User: The target is a tetratricopeptide repeat protein from Rhizobiaceae.

Target sequence: MSFKVVTKNAATITFAAGFLLAASLQAFAAGSEDDETAPPPKSKTTTECKDGKVWDKDKKECVKPKESGFNDDELFKAAREFAYAGQYENAITVLKLAKNQDDPRVLNYLGYSNRKAGRMELGMSYYRKALQRDENYILARSYMGQALLEQGDVQGARVQLVEIRDRGGQDTWAYRSLQQSLKGQVTY

Starting minibinder: GMSEEEKRARRERNAAFFKGLLENPIVAQVLKSMPEEEGREVLQDLKEIAANASKKKPPEEYKAFMRKAKETARRLAYHLNKYMRALAAQ

All structures and outcomes here are computed, not measured, with each mutation's effect inferred from how a structure prediction model rates the interface.

What does Phe17Ile+Leu76Tyr do to the binder?

Expert: It ranks worse than the start. Originally, binder Phe17 in helix 1 rests against target Ser24, Leu25 and Phe28, and binder Leu76 in helix 4 also meets Leu25. The variant cannot be placed reliably on the target, and neither mutation can be blamed alone.

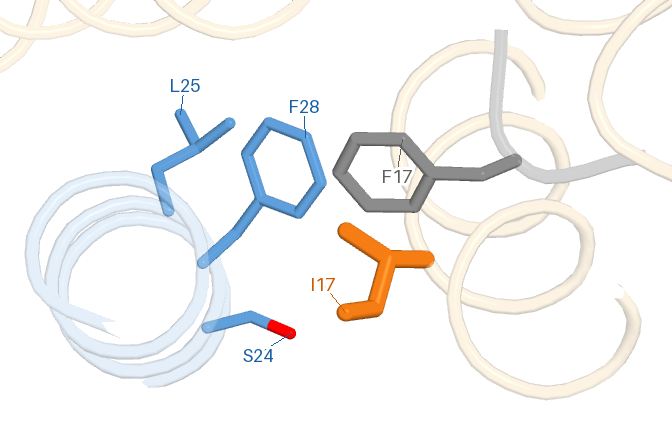
Phe17Ile beside target Ser24, Leu25 and Phe28, with the old side chain gray, the new one orange and target residues blue. The close-ups each come from a single predicted structure, whose polar contacts are dashed; the text goes by what most predictions agree on, which may be fewer bonds.

User: And Leu76Pro+Leu87Phe?

Expert: The predicted effect is negative. These helix 4 leucines touch target Leu25 and Thr14, respectively, and the model finds no dependable arrangement for their replacements. Proline may disrupt the helix, though its effect is not isolated.

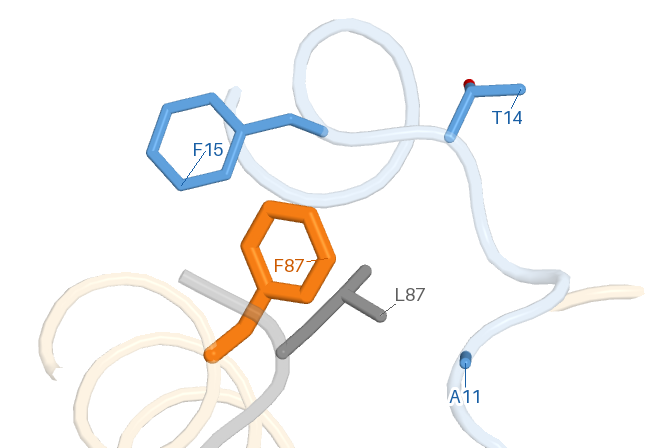
Leu87Phe with target Ala11, Thr14 and Phe15.

User: What about Ala73Val?

Expert: It ranks far better and becomes the best design so far. In helix 4, alanine only grazes target Leu25, Phe28 and Ala29, whereas valine nestles against Leu25 and Phe28. Its extra methyl groups probably fill a hydrophobic gap. Binder Arg74 and Ala77 also gain contact with target Arg167.

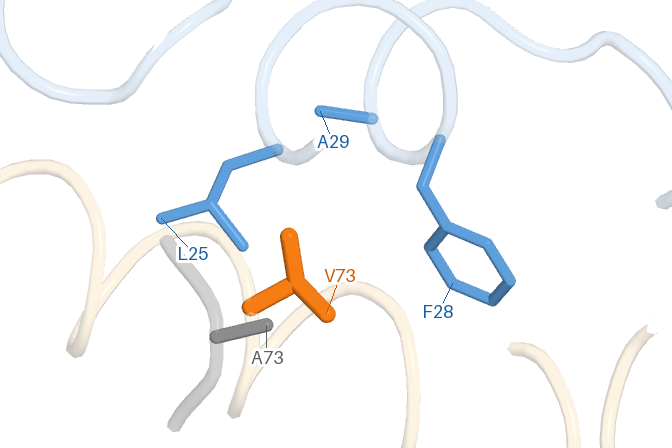
Ala73Val with target Leu25, Phe28 and Ala29.

User: Keeping Val73, how does Phe18Glu fare?

Expert: It is far less likely to bind, by the model. Binder Phe18 in helix 1 lies against target Phe28, and with glutamate no trustworthy complex emerges. A charged group is probably a poor substitute for that ring's aromatic partner.

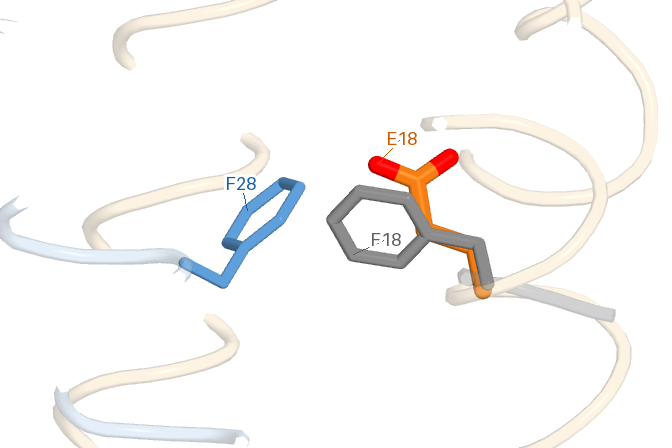
Phe18Glu with target Phe28.

User: What happens with Leu21Ile+Arg74Lys?

Expert: The pair is predicted to be very harmful. Isoleucine in helix 1 preserves the contact with target Leu25. In helix 4, lysine leaves arginine's target partners, Ile138 and Arg167, for Ala29, Asn136 and a salt bridge with Glu36. That switch may be costly, but so may isoleucine's different branching.

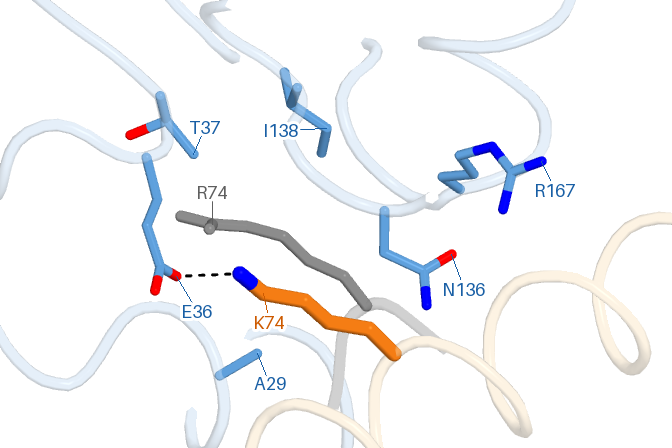
Arg74Lys with target Ala29, Glu36, Asn136, Ile138 and Arg167.

User: And Met84Trp?

Expert: This variant ranks worse. Tryptophan in helix 4 retains methionine's contacts with target Phe15 and Gly18 and adds Phe19. However, binder Leu87 loses target Thr14 and Phe15, and binder Ala88 loses Phe15, suggesting that the bulky ring props the helix end away.

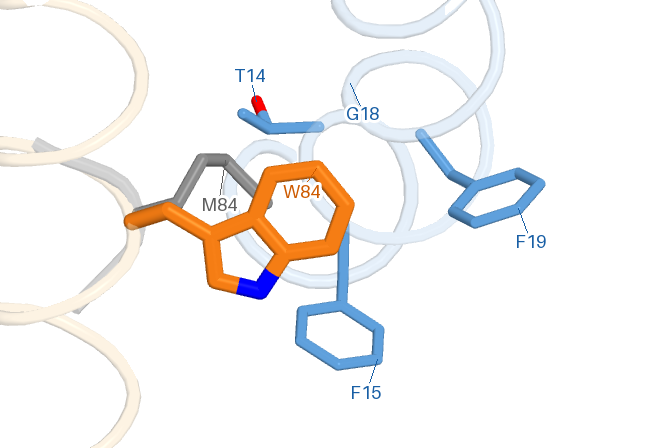
Met84Trp with target Phe15, Gly18 and Phe19.

User: What does Asn81Tyr do?

Expert: Its predicted effect is negative. The helix 4 asparagine hydrogen-bonds to the backbone of target Asp166. Tyrosine also bonds to Asp166 and leans on it, but binder Arg85 loses its salt bridge there, and binder Ala77 loses target Arg167. The ring may crowd its neighbors.

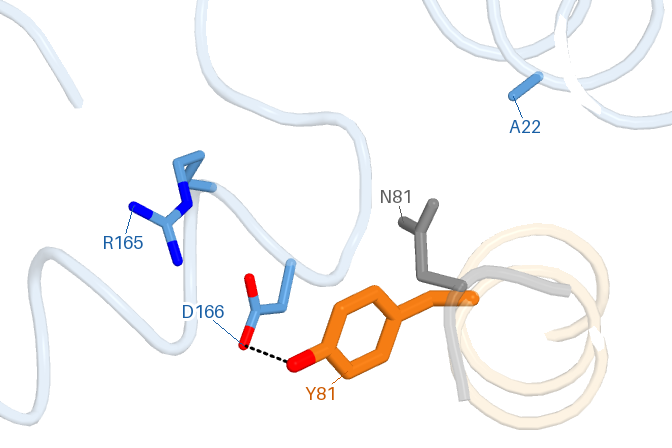
Asn81Tyr with target Ala22, Arg165 and Asp166.

User: How about Glu71Ser+Ala77Gln?

Expert: The pair is predicted to be helpful, and both helix 4 mutations join Val73 in the best design so far. Binder Glu71 puts a negative charge beside target Asp134, while serine hydrogen-bonds to Asp134 and Asn136. Glutamine keeps alanine's contacts with target Leu25 and Arg167 and reaches Gly168. Less repulsion, new hydrogen bonds and longer reach could all contribute.

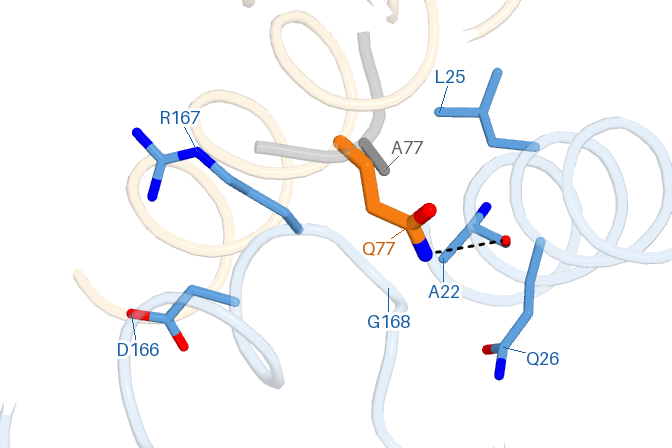
Ala77Gln with target Leu25, Arg167 and Gly168.

User: From there, what about Arg75Glu?

Expert: It ranks better and is carried forward. The helix 4 arginine only brushes target Asn136, and glutamate sits near target Glu135, where like charges should repel. The contacts do not explain this gain.

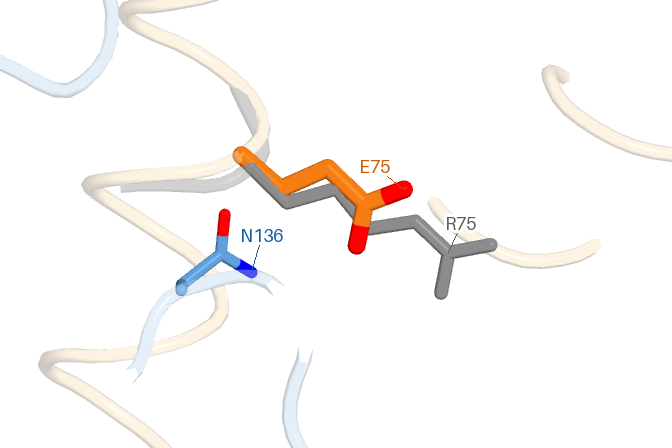
Arg75Glu with target Asn136.

User: And Ala88Phe?

Expert: The ranking is about the same, so alanine stays. Both side chains meet target Phe15 from the end of helix 4, where extra bulk apparently adds little.

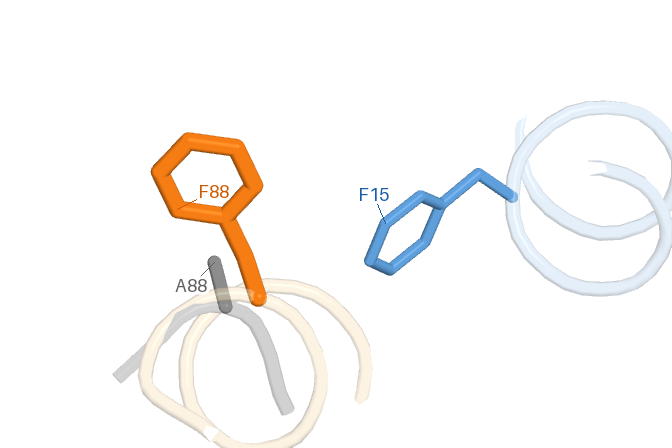
Ala88Phe with target Phe15.

User: How does Leu76Trp compare?

Expert: It is predicted to be harmless, but is not adopted. Tryptophan only skims target Leu25, which leucine sits firmly against. Binder Ile26 gains target Gly18 while binder Val27 loses target Leu21, so the changes may cancel. Size alone therefore seems unlikely to explain the earlier variant containing Tyr76.

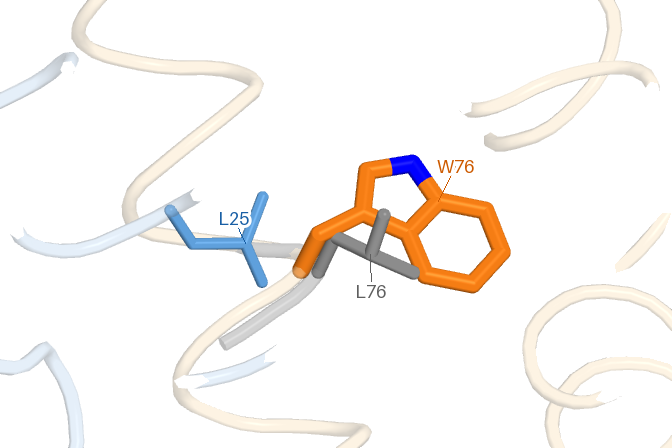
Leu76Trp with target Leu25.

User: What about Asn14Phe+Val27Phe?

Expert: By the model, this variant is less likely to bind. Binder Phe14 in helix 1 settles against target Phe28, which asparagine hardly reaches, but binder Phe27 in helix 2 loses most of valine's contact with target Leu21. The loss may outweigh the gain, though neither mutation is tested alone.

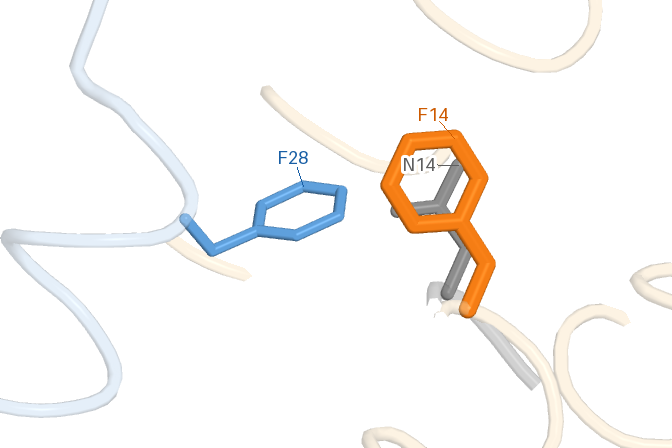
Asn14Phe with target Phe28.

User: And Lys70Ile?

Expert: It ranks far worse. The helix 4 lysine lightly touches target Phe28, Ala29, Glu33 and Asp34. Isoleucine meets target Ser32 instead, and the binder shifts position. A flexible positive side chain probably suits this acidic loop, even without close packing.

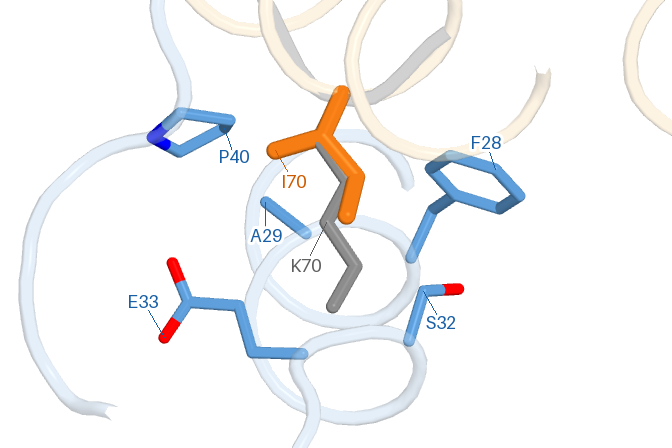
Lys70Ile, with the old binder overlaid on the new pose, near target Phe28, Ala29, Ser32 and Glu33.

User: What does Lys63Arg+Glu75Tyr do?

Expert: The predicted effect of this helix 4 pair is strongly negative. Arginine keeps lysine's salt bridge to target Asp73, but approaches target Arg105 in place of Lys77. Tyrosine gives up glutamate's proximity to target Glu135 and finds no lasting partner. Binder Ser71 also loses its hydrogen bonds to target Asp134 and Asn136, a plausible cause that cannot be assigned to either mutation.

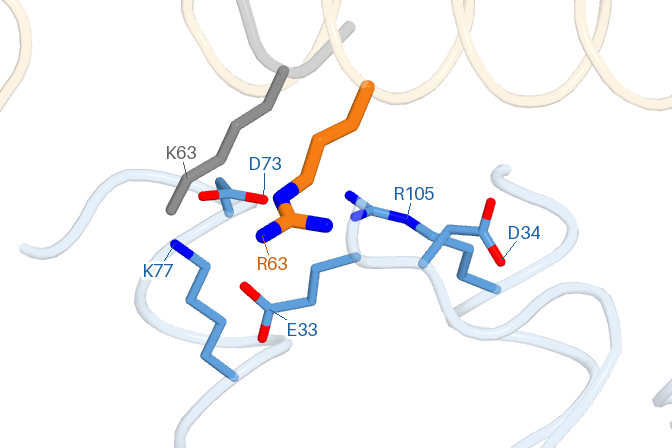
Lys63Arg with target Asp73, Lys77 and Arg105.

User: How about Ile26Leu?

Expert: The predicted effect is neutral, and isoleucine stays. Either side chain in helix 2 covers target Ala17 and Leu21, so branching seems unimportant here.

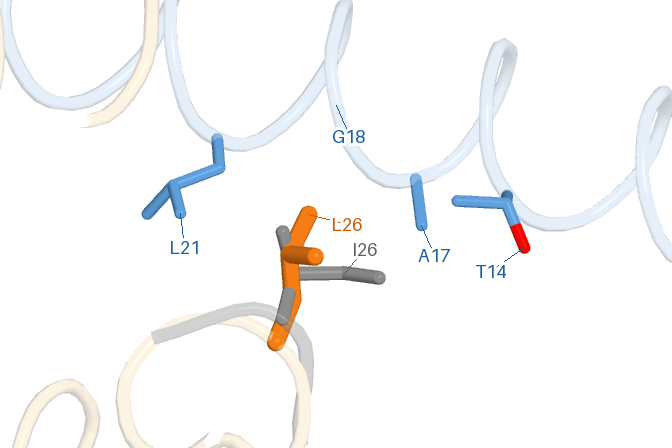
Ile26Leu with target Ala17 and Leu21.

User: And Ile26Phe?

Expert: It ranks about level with the best design so far and is not kept. The ring retains target Ala17 and trades Leu21 for Thr14 and Gly18, while binder Leu87 loses Thr14. This position appears to accept several hydrophobic shapes.

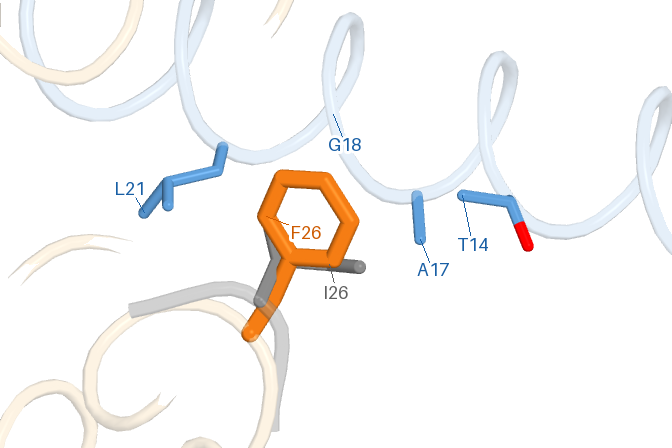
Ile26Phe with target Thr14, Ala17, Gly18 and Leu21.

User: What happens with Glu60Tyr?

Expert: By the model, it is about as likely to bind, so glutamate remains. Tyrosine in helix 4 removes a like-charge pairing with target Asp73 but also most of the contact with it, perhaps an even trade.

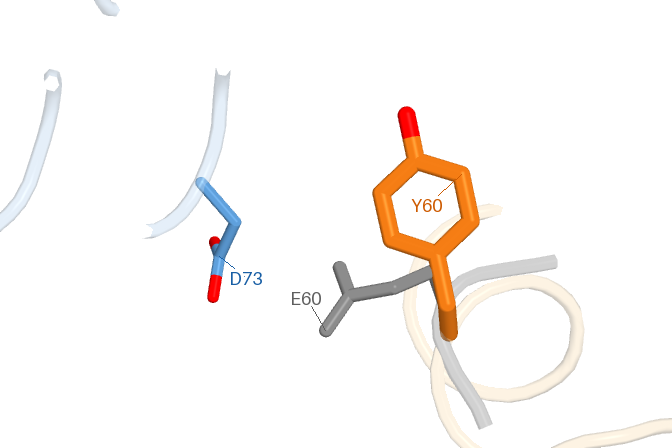
Glu60Tyr with target Asp73.

User: And Ser71Arg+Val73Met?

Expert: Together they rank far worse. Arginine replaces serine's hydrogen bonds to target Asp134 and Asn136 with salt bridges to target Glu36 and Asp134. Methionine, like valine, touches target Leu25 and Phe28. Either longer side chain could spoil the fit of helix 4, despite its suitable charge or hydrophobicity.

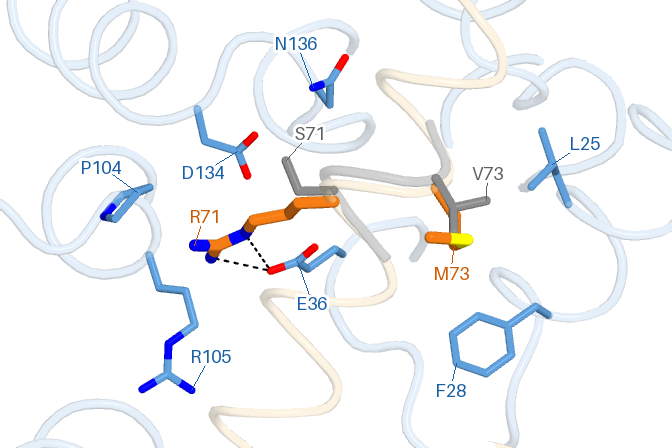
Ser71Arg+Val73Met with target Leu25, Phe28, Glu36, Asp134 and Asn136.

User: Which design is best overall?

Expert: The one carrying Glu71Ser+Ala73Val+Arg75Glu+Ala77Gln. It ranks far better than the start, and its interface is predicted with confidence.

Final sequence: GMSEEEKRARRERNAAFFKGLLENPIVAQVLKSMPEEEGREVLQDLKEIAANASKKKPPEEYKAFMRKAKSTVRELQYHLNKYMRALAAQ

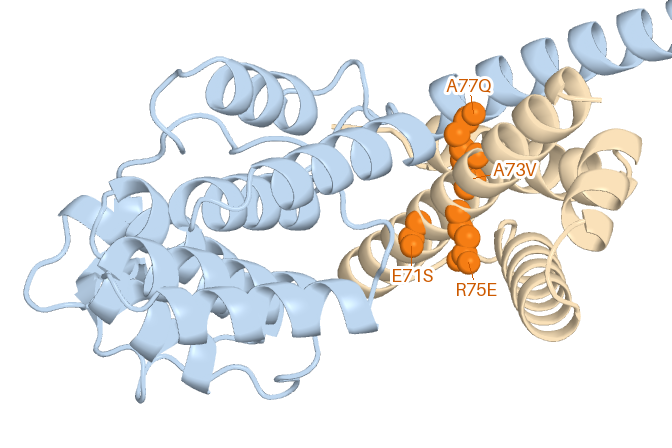
The final complex, with the target pale blue, the binder pale orange and side chains that differ from the start as orange spheres.

User: What does this target want from a binder?

Expert: The predictions favor hydrophobic cover along the target helix from Thr14 to Phe28. Binder Phe17, Phe18, Leu21, Met66, Ala69, Val73 and Leu76 surround target Leu25 and Phe28, with valine at 73 giving the clearest gain. Binder Ile26, Val27, Leu80, Met84, Leu87 and Ala88 cover the rest, and positions 26, 76 and 88 tolerate an aromatic ring without benefit.

On the polar side, they favor small hydrogen-bonding side chains: binder Ser71 at target Asp134 and Asn136, and binder Asn81 at target Asp166, where binder Arg85 adds a salt bridge. Binder Arg74 and Gln77 engage target Arg167, though Gln77 and Ser71 earn their gain only as a pair. The model also prefers binder Lys70 by the acidic loop and, for unclear reasons, Glu75.

The predictions argue against a negative charge at binder position 18, isoleucine at 70, and large rings at 81 or 84. They also disfavor the combinations that disturb Ser71's hydrogen bonds or redirect position 74. A new contact is best judged alongside what its neighbors lose.